Side-chain replacements in a minibinder against DNA polymerase subunit beta

The target is bacterial DNA polymerase subunit beta, possibly a single domain of it.

Target sequence: MEQIQEFCQRWQVTEFALFGSVLRDDFRTDSDIDILITFSPTAKRGLTETLQMRDELQAIFNRPVDLIVKAAIERSENWLRRKNILESAQVIYAA

Starting binder sequence: GPEEEEAERLYREHLDLMDKLEAKGFPREDADRKRRKAERYRDAGDLDKAGMLVLNARYMLEEAQ

Computed backbone of the complex, before any changes:
Amino acid sequence: MEQIQEFCQRWQVTEFALFGSVLRDDFRTDSDIDILITFSPTAKRGLTETLQMRDELQAIFNRPVDLIVKAAIERSENWLRRKNILESAQVIYAA
Amino acid sequence: GPEEEEAERLYREHLDLMDKLEAKGFPREDADRKRRKAERYRDAGDLDKAGMLVLNARYMLEEAQ
């Protein structure tokens, strides 16, 4: 929890949520941790920063992680798909 | 059926996006991990997760440009 808070503060993450198999009983030892991230409006990142964030989270969780940006999901015209994913997510940090 | 066709379409689109991301410098190992995840969602018929991966890949590509 402290490691997640420190990560979010450094990378300007305002909301950090888990979703997918990590919340279910079909989570395997080789499963990725699916993470839904919301950034501050002023945050700036490219591919290099995204990969560093992934590496840091993989060290924290000690397994592969997959970062999903919430804004990307919110752009979807398929509102049912948006609703299913966003409503299933469990927020573990909010600024 | 229509759901299987949509799952295949989403998988193919994700493959194209991974190729484009690799061309922008995204490492192959990381792209391959995402390709395997997309394949698992296609095989499971999980249209919500397959669609999520496509949307996120589009977003990443936009930020790389």
């Amino acid at each position: 929890m402290e490691q997640i808070q420190e990560f979010c503060q450094r990378w300007q993450v305002t909301e950090f949520a888990l979703f997918g198999s990590v919340l279910r009983d079909d989570f395997r030892t080789d499963s990725d941790i699916d993470i839904l991230i919301t950034f501050s409006p002023t945050a700036k990142r490219g591919l290099t920063e995204t990969l560093q964030m992934r590496d840091e989270l993989q060290a924290i969780f000690n397994r592969p992680v997959d970062l999903i940006v919430k804004a990307a999901i919110e752009r979807s015209e398929n509102w049912l798909r948006r609703k299913n994913i966003l409503e299933s997510a469990q927020v573990i940090y909010a600024a | 059926g229509p759901e299987e066709e949509e799952a295949e379409r989403l998988y193919r689109e994700h493959l194209d996006l991974m190729d484009k991301l690799e061309a922008k410098g995204f490492p192959r190992e990381d792209a391959d991990r995402k390709r395997r995840k997309a394949e698992r969602y296609r095989d499971a018929g999980d249209l919500d997760k397959a669609g999520m991966l496509v949307l996120n890949a589009r977003y990443m590509l936009e930020e790389a440009q």

Every structure and effect described here is a computed prediction, not a measurement.

The first variant makes Gly51Ala/Glu63Asn in helix 3 of the starting binder. Gly51 only grazes target Arg81, while Glu63 forms a salt bridge with target Arg45. Per the model, binding moves upward, and this variant becomes the working design, the base for further replacements. Neither new residue makes much contact, but binder Arg33 gains a salt bridge with target Asp32. Alanine may also steady the helix better than glycine, though the two replacements cannot be judged separately.

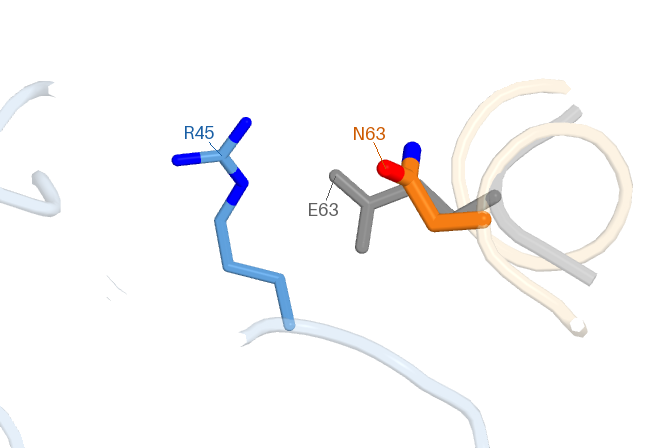
Glu63Asn near target Arg45, with the old side chain gray, the new one orange and target residues blue. These views use one predicted model apiece and draw its polar contacts as dashes; only those that persist from model to model count as bonds in the text.

Next comes Lys37Tyr/Ala64Val. Lys37, in helix 2, forms salt bridges with target Asp32, Asp34 and Asp66, and Ala64, in helix 3, rests on target Leu47. Grafting the pair onto the working design greatly loosens its predicted grip. Tyrosine hydrogen-bonds to Asp32 alone, valine hardly meets Leu47, and binder Arg33 loses its bridge. The acidic cluster probably needs a positive partner.

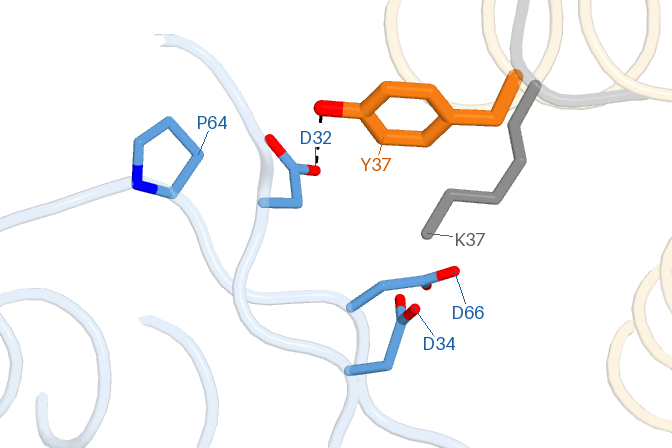
Lys37Tyr beside target Asp32, Asp34 and Asp66.

Asp48Tyr/Met52Trp alters helix 3, where Asp48 pairs with target Arg81 and Met52 nestles among target Phe19, Ile68, Ile73 and Ile85. The short version: much worse predicted binding. The model cannot place this binder reliably, so its contacts offer no explanation. One possibility is that rigid tryptophan overfills a site suited to flexible methionine.

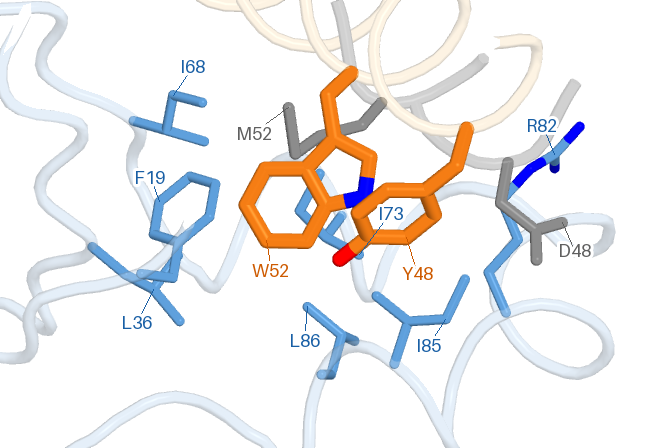
Asp48Tyr/Met52Trp with target Phe19, Ile68, Ile73 and Ile85.

Lys49Gln/Asn56Val lies on the same helix. Lys49 touches target Ile85 near the like-charged Arg24, while Asn56 contacts target Ile68 and hydrogen-bonds to the backbone of Leu67 and Val69. When this pair is modeled, it appears to impair binding severely. Glutamine just brushes target Phe19. Valine keeps the Ile68 contact, but its side chain cannot form hydrogen bonds, a plausible source of the loss.

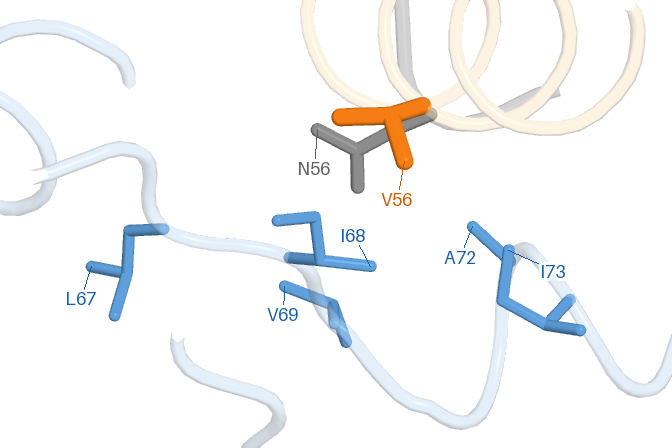
Asn56Val beside target Leu67, Ile68 and Val69.

Asp48Phe/Met60Ser replaces the aspartate paired with target Arg81 and a helix 3 methionine that skims target Leu47 and Thr50. Given these replacements, the binder is expected to bind far worse. No dependable bound arrangement emerges, so the cause stays open, although phenylalanine cannot supply the aspartate's salt bridge.

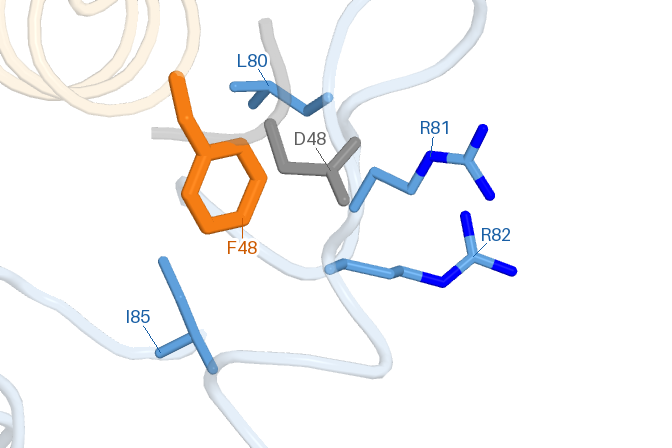
Asp48Phe near target Arg81, Arg82 and Ile85.

Asn56Gln/Asn63Glu lengthens the amide that bonds to the backbone of target Leu67 and Val69, and restores glutamate where Asn63 lightly touches target Arg45, Gly46 and Leu47. This leaves a weaker predicted binder. Gln56 keeps the Val69 bond and Ile68 contact but loses the Leu67 bond, and Glu63 scarcely reaches Arg45. Asparagine's length seems suited to making both backbone bonds at once.

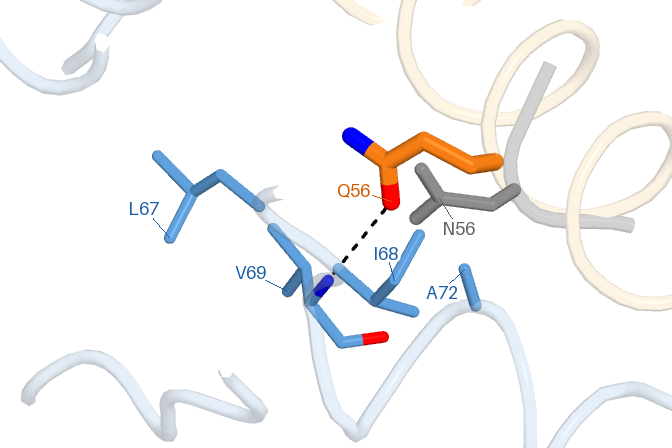
Asn56Gln beside target Leu67, Ile68 and Val69.

Tyr59Thr/Glu62Trp sits late in helix 3. Tyr59 lies against target Val69 and Ala72 and hydrogen-bonds to Arg45, while Glu62 pairs with target Arg75. Relative to the working design, modeled binding moves sharply downward. Threonine reaches only Val69, and tryptophan finds no lasting partner. Reduced packing and the missing salt bridge may both contribute.

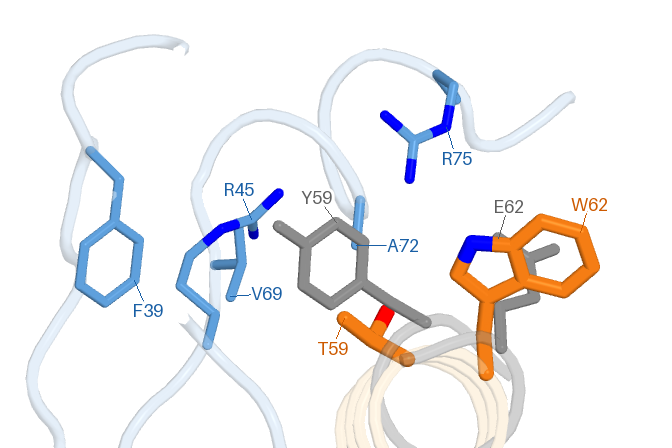
Tyr59Thr/Glu62Trp with target Arg45, Val69, Ala72 and Arg75.

Gly25Arg/Asp48Tyr changes a loop glycine that grazes target Leu47, along with the aspartate bridging to target Arg81. Adding them to the working design loosens its computed hold considerably. Arg25 makes no stable contact, and Tyr48 leans on target Arg81 and Asn84 without pairing charges. Binder Glu6 picks up a bridge to Arg81, while binder Tyr59 loses its hydrogen bond. Aromatic rings seem a poor match for position 48, though each has come with a second replacement.

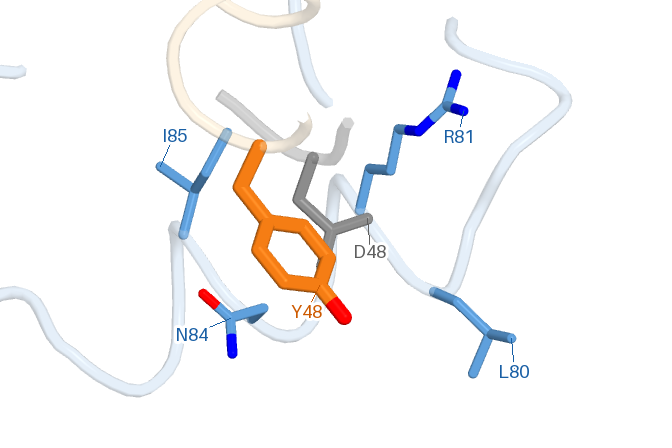
Asp48Tyr near target Arg81, Asn84 and Ile85.

In Phe26Val/Arg33Lys, the loop phenylalanine covers target Leu47 and Leu51, and the helix 2 arginine pairs with target Asp32 and touches Pro64. In brief, much poorer binding is expected. Valine retains only Leu47, and lysine has no steady partner. Binder Pro27 also leaves target Leu51, and binder Tyr59 loses its hydrogen bond. Both new side chains may lack the necessary reach, even though lysine preserves the charge.

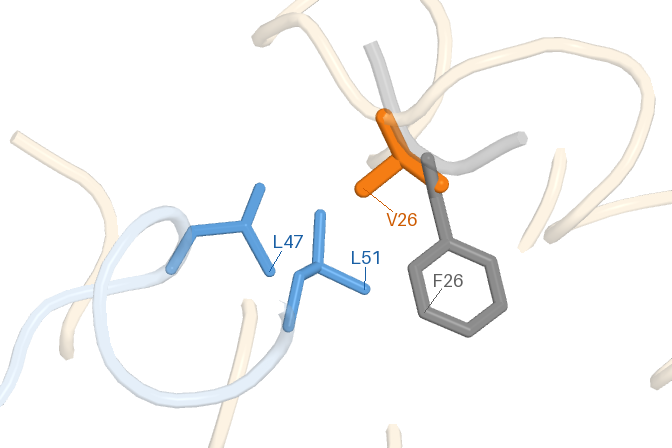
Phe26Val beside target Leu47 and Leu51.

Asp48Asn/Leu55Phe neutralizes the partner of target Arg81 and enlarges a helix 3 leucine resting on target Ile73 and Ser76. Modeled together, the replacements appear to impair binding. Asn48 hydrogen-bonds to Arg81, and Phe55 extends its contacts to target Arg81 and Ile85. The extra packing may not repay the lost salt bridge, or the ring may crowd the site.

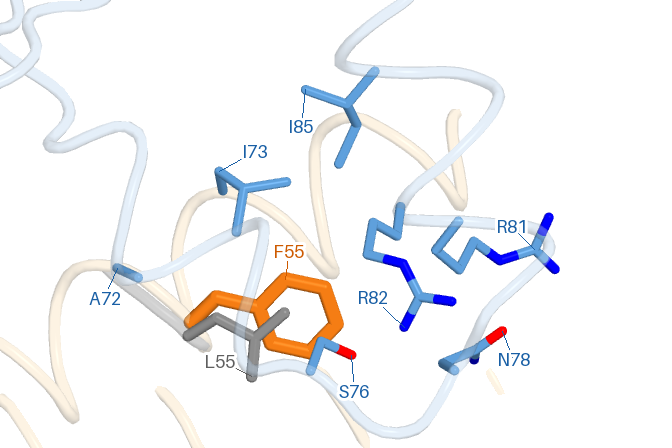
Leu55Phe among target Ile73, Ser76, Arg81 and Ile85.

Arg33Val/Lys37Asn replaces two helix 2 residues that between them bridge to target Asp32, Asp34 and Asp66. If the binder receives both changes, it is predicted to bind much worse. Valine makes no persistent contact, and asparagine offers a hydrogen bond to Asp32. Binder Arg40 and Lys49 form new bridges to Asp32 and Asp34 respectively, apparently without compensating, which suggests that the placement of positive charge matters.

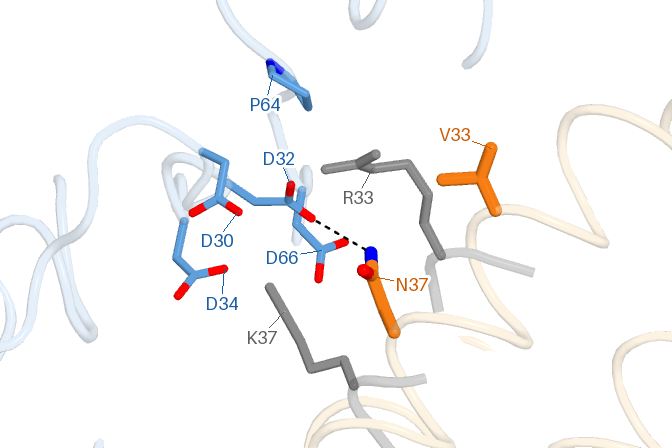
Arg33Val/Lys37Asn facing target Asp32, Asp34, Pro64 and Asp66.

Leu10Met/Lys49Arg involves a helix 1 leucine with no regular target contact and the lysine near target Ile85 and Arg24. The pair yields a stronger predicted binder, and both replacements enter the working design. Arg49 lies against target Phe19 and hydrogen-bonds to Ser88, while Met10 brushes target Arg81. Binder Glu6 gains a bridge to Arg81, although binder Tyr59 loses its hydrogen bond. Arginine's longer reach and broad, hydrogen-bonding tip may help, but its share is not isolated.

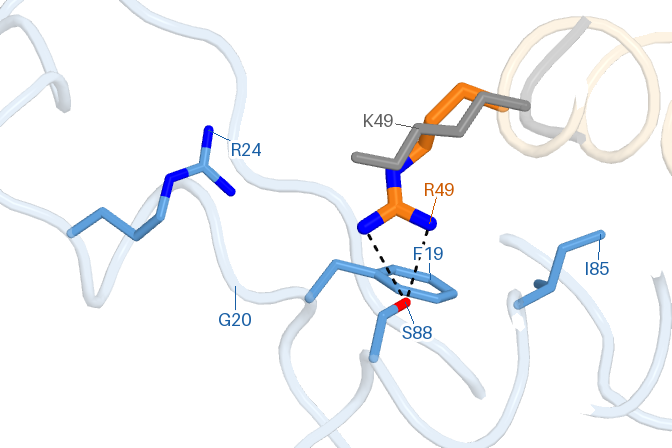
Lys49Arg among target Phe19, Arg24, Ile85 and Ser88.

Ala51Glu is a single replacement in helix 3, where alanine now rests against target Arg81. According to the model, binding moves upward, and this variant becomes the working design. Glutamate keeps that contact, adds a salt bridge with Arg81 and hydrogen-bonds to target Ser76. Binder Asp48 also settles against Arg81, and binder Tyr59 regains its bond to target Arg45. The gain belongs to this one replacement, probably because it brings negative charge to a basic patch.

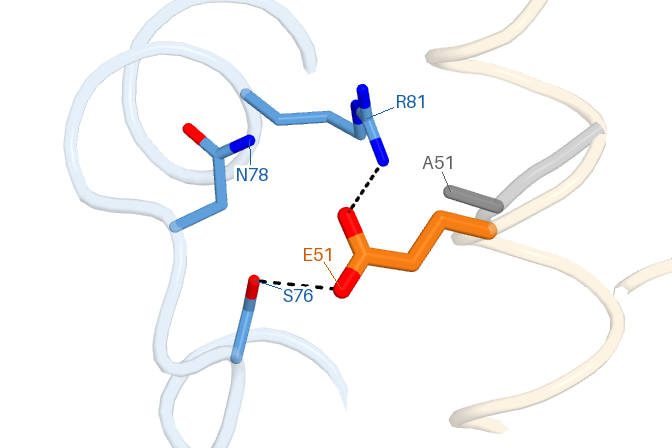
Ala51Glu beside target Ser76, Asn78 and Arg81.

Leu55Glu/Asn63Glu places acids where leucine contacts target Ile73 and Ser76 and where asparagine skims target Arg45 and its neighbors. Grafting them onto the working design weakens its predicted grip. Glu63 forms a salt bridge with Arg45, but Glu55 keeps only Ser76. Trading a hydrophobic contact for a charge may be costly, although Glu63, also present in an earlier variant predicted to be weaker, could share responsibility.

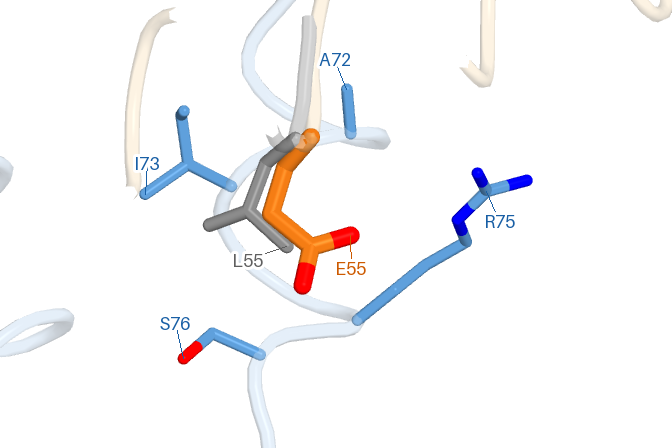
Leu55Glu near target Ile73, Arg75 and Ser76.

Asp30Arg reverses the charge of a helix 2 residue that forms a salt bridge with target Arg54. The short version: binding is predicted to be far weaker. The new arginine bridges to target Asp55 but sits against the positive Arg54, and binder Tyr59 loses its hydrogen bond. Turning attraction into repulsion probably outweighs the new pairing.

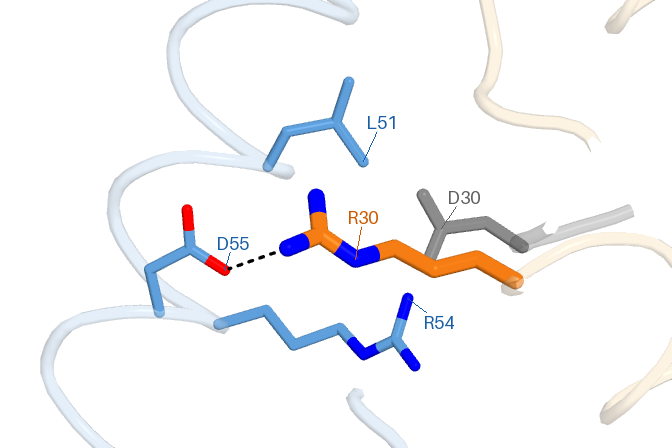
Asp30Arg beside target Leu51, Arg54 and Asp55.

Tyr59Leu replaces the ring that covers target Val69 and Ala72 and hydrogen-bonds to Arg45. As modeled, it appears to leave binding about the same, and the working design keeps tyrosine. Leucine preserves both packing contacts without the hydrogen bond, while several contacts shift elsewhere. Alongside the threonine variant, which loses Ala72, this suggests that hydrophobic coverage matters more here than the hydroxyl.

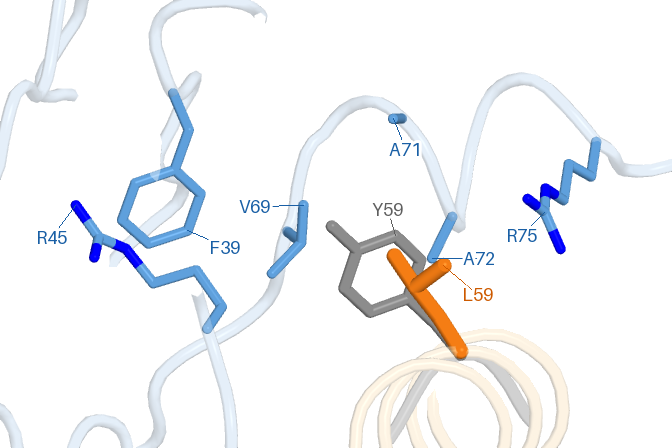
Tyr59Leu with target Arg45, Val69 and Ala72.

The best design overall carries Leu10Met/Lys49Arg/Gly51Glu/Glu63Asn. It is predicted to bind far better than the starting binder, with a confidently modeled interface.

Final sequence: GPEEEEAERMYREHLDLMDKLEAKGFPREDADRKRRKAERYRDAGDLDRAEMLVLNARYMLENAQ

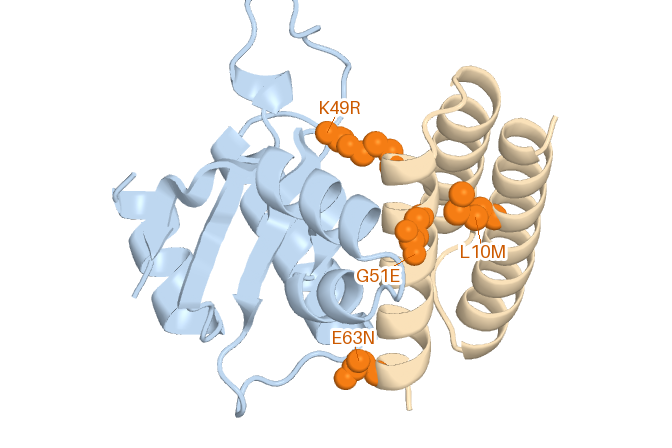
The final complex, with the target pale blue, the binder pale orange and side chains that differ from the start as orange spheres.

The predictions favor a binder that matches the target's charges patch by patch. Binder Arg33, Lys34 and Lys37 meet the acidic cluster of target Asp32, Asp34 and Asp66, joined by binder Arg49, which pairs with Asp34 in the final model. Acidic side chains suit the target's arginines: binder Asp30 faces Arg54, Glu62 faces Arg75, and Glu6, Asp48 and Glu51 surround Arg81. Positions 30 and 51 have the clearest support, since each is tested alone.

The favored design also covers the target's hydrophobic surfaces, with binder Phe26 over target Leu47 and Leu51, binder Met52 and Leu55 around target Ile73, and tyrosine or leucine at binder position 59. The short amide of binder Asn56 holds the target's backbone. The predictions argue against a positive residue at binder position 30. With less certainty, because the replacements come in pairs, they also discourage removing charge at 33, 37, 48 or 62, shrinking Phe26, exchanging Asn56, putting aromatic bulk at 48, 52 or 55, and placing an acid at 55 or 63.